The target was a dirigent protein from the grass family (Poaceae), possibly a single domain of a longer chain, and the binder was a nanobody. The site poses a mixed chemical problem: greasy loops rich in proline, leucine and valine lie beside strands carrying acidic, amide, hydroxyl and aromatic side chains, and one loop offers exposed backbone polar groups. A binder must cover the first and satisfy the second. Both structures and binding effects below were computed, not measured, and experiments might disagree with them.

Target sequence: MHLHQFPALPGVPNRNEYGVINSTEPIGFGQMYVHDWFLTTGSNANENVVGRLQGFHLQAGQTTTSWYMAHTMVFSDGSFAGSTIEVFGLFGVKPNGQWSITGGTGTFASAHGTIKFTNSQSSTATDDIRELDIHVFHTPEAVV

Starting nanobody, the first parent sequence: EVQLVESGGGLVQAGGSLRLSCVASGITIEYLKMAWYRQPPGNERDWVATIDYGRTFYADSVKGRFTVSRDNAKNTLYLQMNSLEPEDTATYYCWDMLFHIWGQGTLVTVSS

Residues are numbered sequentially along each chain, so nanobody positions do not follow antibody numbering schemes. In the starting model, nanobody K33 faced target D128, R55 met the loop around Q121, and the third binding loop (CDR3) ran from target P7 and L9 across to T65 and W67.

### Mutant G26D/K33Y

Both mutations lay in the first binding loop (CDR1). G26 only grazed target I27, whereas K33 formed a salt bridge with D128, hydrogen-bonded to the backbone of T124 and D127, and lay against A125. Predicted affinity decreased, and the parent sequence was kept. The model gave no reliable placement for the mutant, so its contacts could not be read. Tyrosine cannot supply the positive charge facing D128, which may have contributed, but the two mutations were not separated.

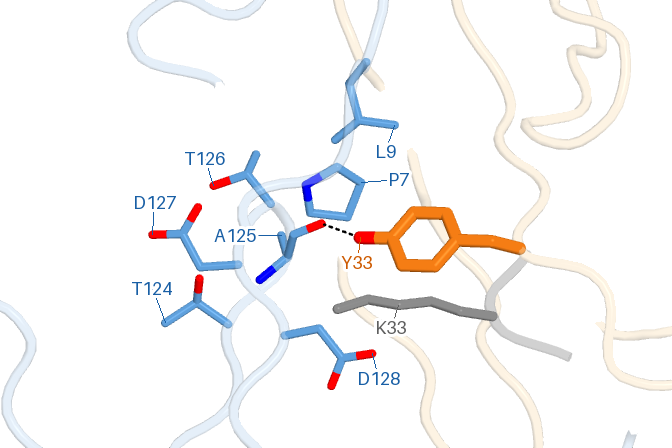
Close-up of K33Y, with the old side chain in gray, the new one in orange and target residues, including T124, A125, D127 and D128, in blue. Here and below, any dashes link polar atoms that lie close in one sampled model; the discussion ignores those that don't recur across predictions.

### Mutant F99N

F99, in CDR3, lay against target I27, G28 and T65. Replacing it with asparagine was predicted to strengthen binding, and F99N was carried into the parent sequence. N99 hydrogen-bonded to T65, and its backbone did so to Q31. Elsewhere, V2 gained contact with P26, while Y53 lost P95 and M97 lost P7. A likely reason is that a polar side chain suited the polar neighbors T65 and Q31 better than a phenyl ring.

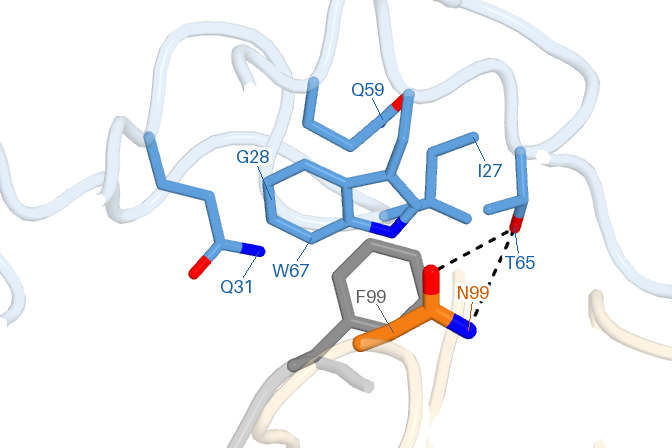
Close-up of F99N beside target residues I27, G28, Q31, T65 and W67.

### Mutant D52E/F57L

Both mutations fell in the second binding loop (CDR2). D52 sat near target D128, a pairing of like charges, and F57 covered T124 and A125. The double mutant was predicted to weaken binding, so neither mutation was retained. No dependable pose emerged from which to read new contacts. Glutamate kept the unfavorable charge and leucine gave up the aromatic ring; either could have mattered.

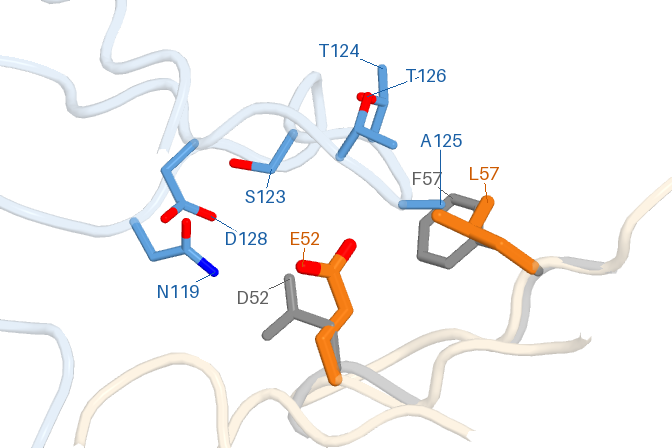
Close-up of D52E and F57L, laid onto the parent pose, near target residues N119, T124, A125 and D128.

### Mutant T50L/L98M/N99W

T50 touched target A125. L98 filled a pocket formed by T65, W67, F91 and V93, with a backbone hydrogen bond to W67, and N99 held its hydrogen bonds to Q31 and T65. A large decrease in predicted affinity followed, and the parent sequence stood. The complex could not be placed with confidence. Tryptophan is much bulkier than asparagine and lacks its amide, a plausible source of trouble, though three mutations were made at once.

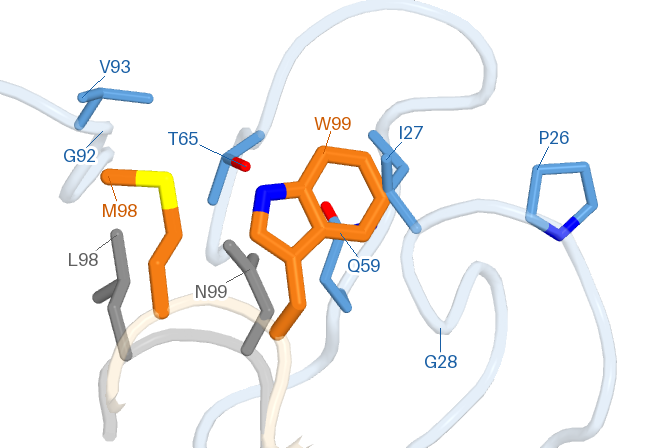
Close-up of L98M and N99W, laid onto the parent pose, near target residues I27, G28, T65, G92 and V93.

### Mutant Y31F/N99S

Y31 lay against target V93 and K94, while N99 bonded to Q31 and T65 as before. This mutant was predicted to bind more weakly than the parent sequence, which remained unchanged. F31 merely brushed V93 and K94. S99 lost both hydrogen bonds and skimmed I27 and Q31. V2 also came away from P26, although L32 gained V93. Serine, though polar, is shorter than asparagine and may not have reached T65; the share due to Y31F is unknown.

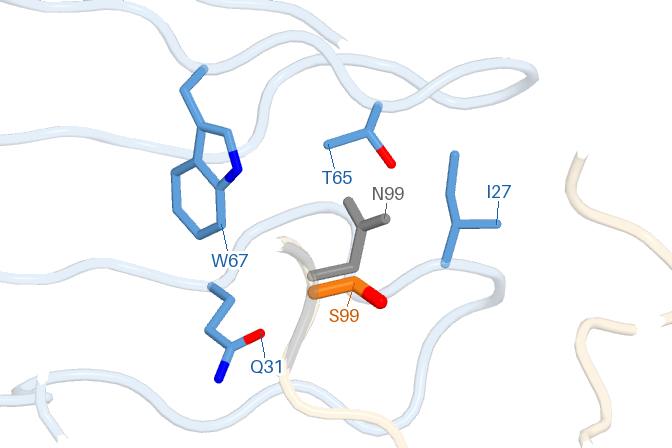
Close-up of N99S beside target residues I27, Q31, T65 and W67.

### Mutant I101Y

Nanobody I101, late in CDR3, made only slight contact with target I27. Predicted affinity decreased on changing it to tyrosine, and isoleucine was kept. Y101 did form new contacts, covering I27 and hydrogen-bonding to the backbone of I27 and G28. At the same time, V2 lost P26, L98 lost its packing against W67, and N99 lost its backbone bond to Q31. The larger side chain probably disturbed its neighbors at a cost exceeding its own gains.

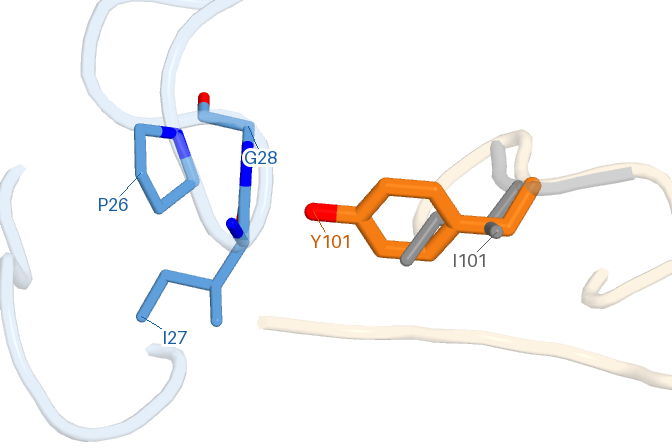
Close-up of I101Y beside target residues P26, I27 and G28.

### Mutant K33L/W95F

K33 made the salt bridge to target D128 and the hydrogen bonds to the backbone of T124 and D127. W95, in CDR3, covered L9 and P10. Together, the mutations were predicted to weaken binding by a large margin, and both were dropped. The mutant's pose was too uncertain to interpret. Leucine has no charge to offer D128, a likely part of the loss, but the contribution of the smaller ring at position 95 could not be separated.

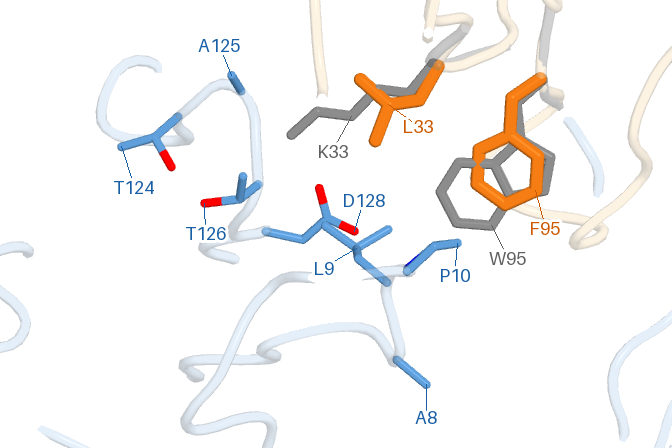
Close-up of K33L and W95F, laid onto the parent pose, near target residues L9, P10, T124, A125 and D128.

### Mutant T50L/R55Y/M97I

T50 rested on target A125 and M97 on L9. R55 hydrogen-bonded to the backbone of Q121 and S123 and lay along Q121. Predicted affinity fell far below that of the parent sequence, which was retained. Again, no trustworthy set of contacts was available. Tyrosine lacks arginine's charge and its several hydrogen-bonding groups, so it may have served this loop poorly; the other two mutations could also have contributed.

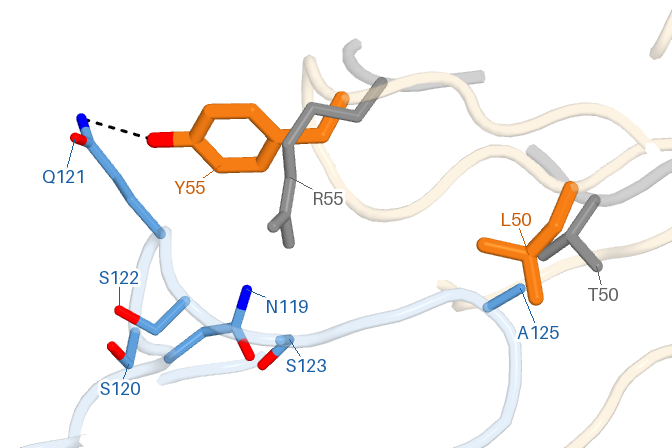
Close-up of T50L and R55Y beside target residues Q121, S122, S123 and A125.

### Mutant F57L

F57 was tested here alone, from a parent in which it covered target T124 and A125. Leucine was predicted to weaken binding, and phenylalanine stayed. L57 still met T124 but no longer A125, and T50 also lost A125. D52 moved out of range of D128, while L32 gained V93 and Y53 gained P95. The smaller, non-aromatic side chain probably covered this patch less well, and the new contacts elsewhere did not compensate.

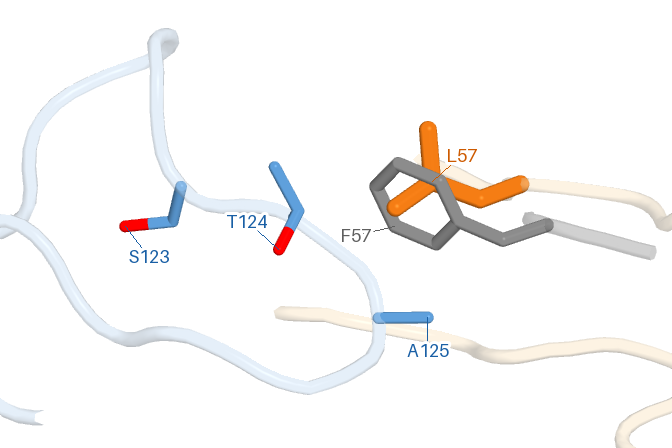
Close-up of F57L beside target residues S123, T124 and A125.

### Mutant Y31V

Y31 again started in contact with target V93 and K94. With valine in its place, predicted affinity decreased, and the mutation was not carried forward. V31 kept V93 but lost K94. The simplest inference is that the smaller side chain covered too little of this loop.

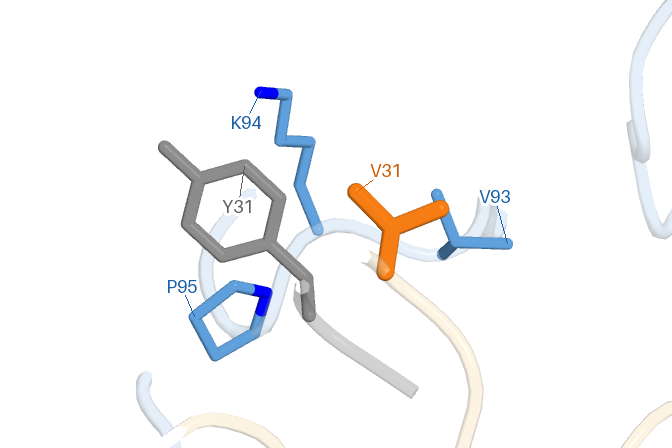
Close-up of Y31V beside target residues V93, K94 and P95.

### Mutant N99F/H100R

N99 bonded to target Q31 and T65. Its neighbor H100 hydrogen-bonded to Y33 and packed against Y33 and W67. The pair was predicted to weaken binding, leaving the parent sequence as it was. F99 returned to I27 and T65 without either hydrogen bond. R100 formed a salt bridge with E17 and kept Y33, but lost W67. M97 regained P7, and V2 lost P26. The new charge pair apparently did not offset the lost contacts, although the mutations were not tested apart.

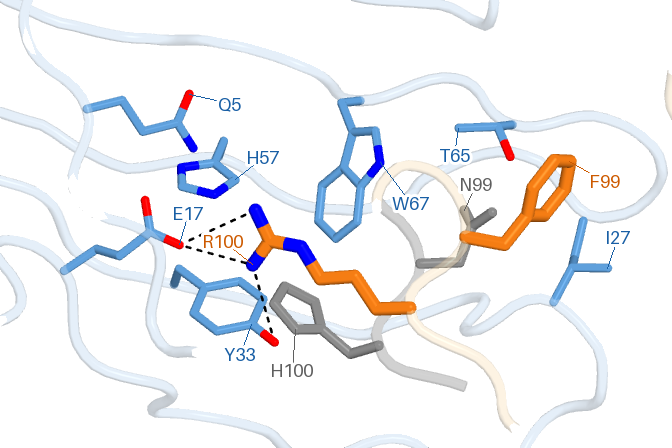
Close-up of N99F and H100R beside target residues E17, I27, Y33, T65 and W67.

### Mutant L32H/H100Y

L32 scarcely met target V93, while H100 made its hydrogen bond to Y33 and packed against Y33 and W67. Predicted affinity increased, and both mutations entered the parent sequence. H32 was as peripheral as leucine had been. Y100 hydrogen-bonded to E17 and H57 and still packed against Y33 and W67; L98 lost its packing against W67. An aromatic side chain with a hydroxyl plausibly suited this mixed pocket, but the effect of L32H was not isolated.

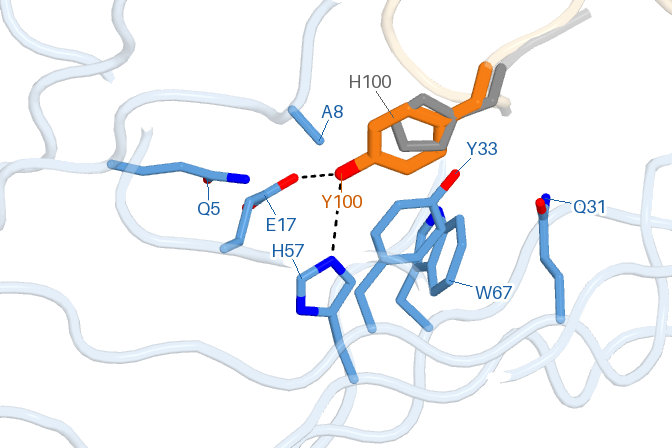
Close-up of H100Y beside target residues E17, Y33, H57 and W67.

### Mutant I27F/Y53G/M97Y

Nanobody I27 lay against the target's own I27. Y53 had no lasting target contact, and M97 only skirted A125 and T126. This triple mutant was predicted to strengthen binding and became the new parent sequence. F27 kept target I27, G53 remained uninvolved, and Y97 packed against P7 and T126. Y100 also gained packing against E17, while N99 lost packing against T65 and W102 lost P10. The larger aromatic side chain at 97 may have helped by covering more surface, though no single mutation can be credited.

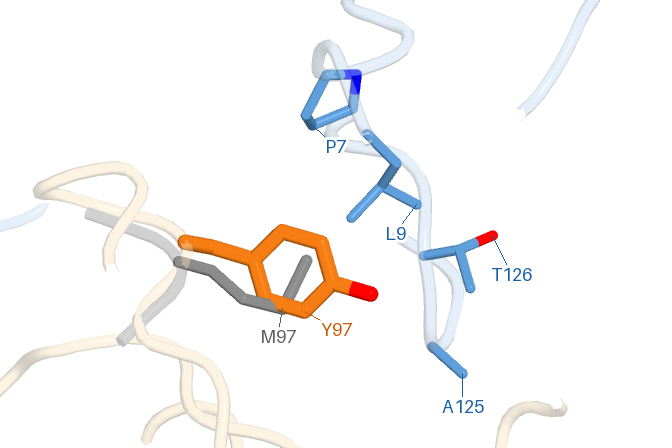
Close-up of M97Y beside target residues P7, L9, A125 and T126.

### Mutant G26K/D52N/R55N

G26 skimmed target I27. D52 hydrogen-bonded to N119 despite lying near D128, and R55 held the backbone of Q121 and S123. The mutant was predicted to weaken binding, and all three mutations were rejected. K26 grazed I27 and T63, N52 only grazed N119 and D128, and N55 did little more than touch Q121. V2 left P26 and I27; Q3 took up both, and K33 bonded to the backbone of A125. Asparagine is probably too short to replace arginine's reach, although the losses cannot be apportioned.

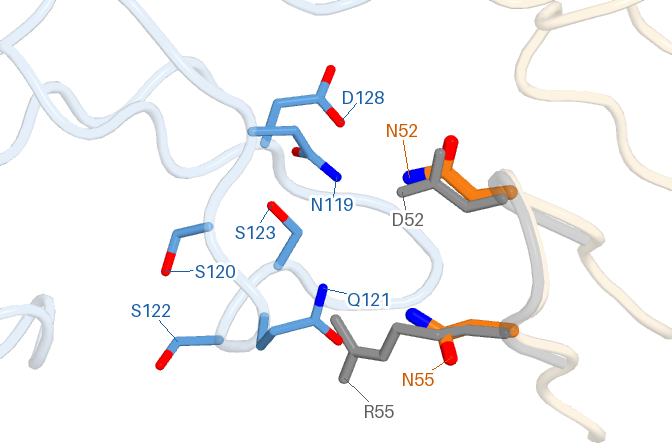
Close-up of D52N and R55N beside target residues N119, Q121, S123 and D128.

### Mutant W95N

W95 now packed against target L9. Asparagine at this position brought a decrease in predicted affinity, so tryptophan was retained. N95 hardly met L9, while Y97 gained L9 and W102 gained P10. A small polar side chain was probably a poor substitute for a large aromatic one beside leucine, even with neighbors partly filling in.

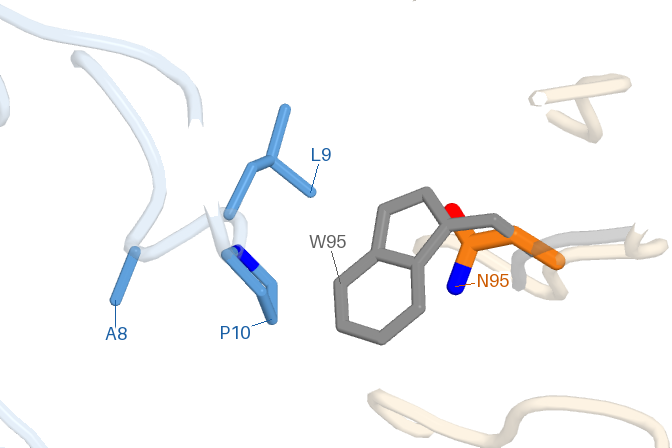
Close-up of W95N beside target residues A8, L9 and P10.

### Mutant Y31F/R55K/L98F

Y31 lay on target V93 and K94, and R55 bonded to the backbone of Q121 and S123. L98 occupied the T65, F91 and V93 pocket, with its backbone bonded to W67. Predicted affinity decreased, and the parent sequence was unchanged. F31 had only marginal contacts, and K55 kept Q121 but lost S123. F98 gained W67 and G92 and preserved the backbone bond. Y97 reached L9 and W102 reached P10, but F27 lost I27. The weakened hold of lysine at 55 may have contributed; the mutations were not separated.

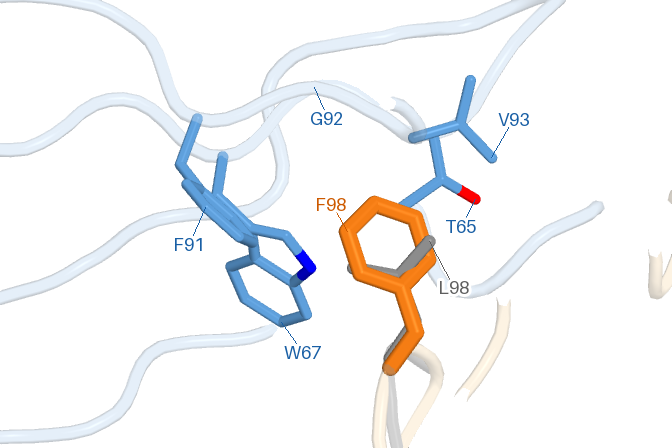
Close-up of L98F beside target residues T65, W67, F91, G92 and V93.

### Mutant G26V/I101L

G26 was at the edge of target I27, and I101 had no steady target contact. The pair was predicted to strengthen binding, and both mutations joined the parent sequence. V26 and L101 were no more engaged than the residues they replaced. Q3 packed against P26 and hydrogen-bonded to the backbone of I27, while V2 lost both residues. A similar exchange had accompanied the weaker G26K/D52N/R55N mutant, so these contacts do not explain the gain.

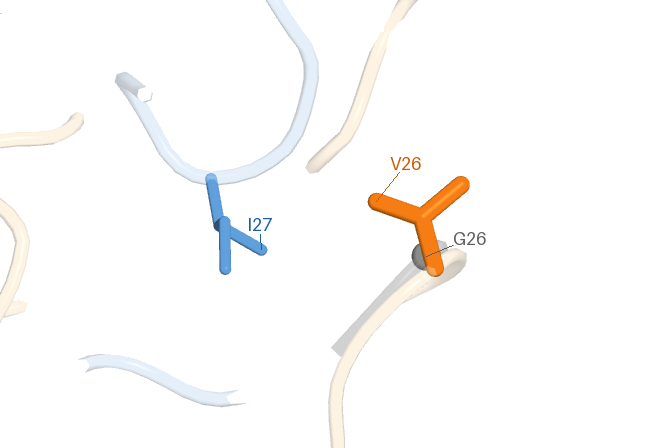
Close-up of G26V beside target residue I27.

### Mutant F27L/L98Y

F27 packed against target I27, and L98 held T65, F91 and V93 with its backbone bonded to W67. The double mutant was predicted to weaken binding, and neither mutation was adopted. L27 kept I27. Y98 retained the leucine's contacts, added G92, and hydrogen-bonded to the backbone of G92 and V93. V26 gained I27 and N99 gained packing against T65. The contacts therefore do not explain the decrease.

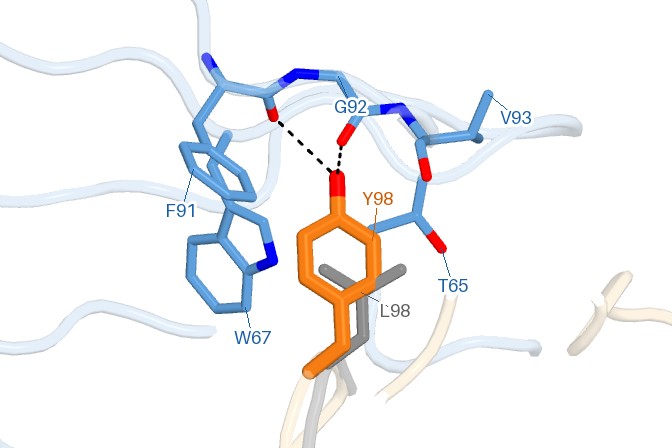
Close-up of L98Y beside target residues T65, W67, F91, G92 and V93.

### Final sequence and what the site favors

The best design overall was the G26V/I101L mutant, which also carried I27F, L32H, Y53G, M97Y, F99N and H100Y. Its predicted affinity was far higher than that of the starting nanobody.

Final nanobody sequence: EVQLVESGGGLVQAGGSLRLSCVASVFTIEYHKMAWYRQPPGNERDWVATIDGGRTFYADSVKGRFTVSRDNAKNTLYLQMNSLEPEDTATYYCWDYLNYLWGQGTLVTVSS

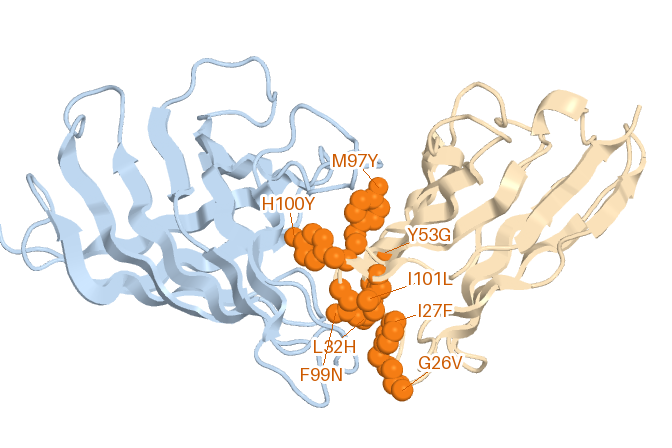
The whole final complex, with the target in pale blue, the nanobody in pale orange and the side chains changed from the start as orange spheres.

The predictions favor a binder that matches polar and greasy patches separately. At nanobody position 33, they favor lysine opposite target D128; both uncharged replacements accompanied losses, though never alone. At position 55, arginine suits the exposed backbone of Q121 and S123. Tyrosine, asparagine and lysine all appeared in weaker mutants, again with other mutations.

Large aromatic side chains are favored at 57, over T124 and A125, and at 95, beside L9; single mutations to leucine and asparagine, respectively, support this. Tyrosine at 31 is preferred to valine beside V93 and K94, while the case against phenylalanine there is less certain. Leucine at 98 fits the T65, F91 and V93 pocket, and more contact was not better: phenylalanine and tyrosine gained contacts within weaker mutants.

Asparagine at 99 is favored near Q31 and T65, with direct support over phenylalanine. Tyrosine at 100, among E17, Y33, H57 and W67, and tyrosine at 97, near P7 and T126, are promising but were never isolated from their companion mutations.

The predictions advise against removing the charge at 33, shortening the side chain at 55, or placing tyrosine at 101. They also urge caution with leucine at 50, which was present in two of the largest losses but never tested alone. Finally, a new contact is not a gain in itself: its value depends on what neighboring residues give up.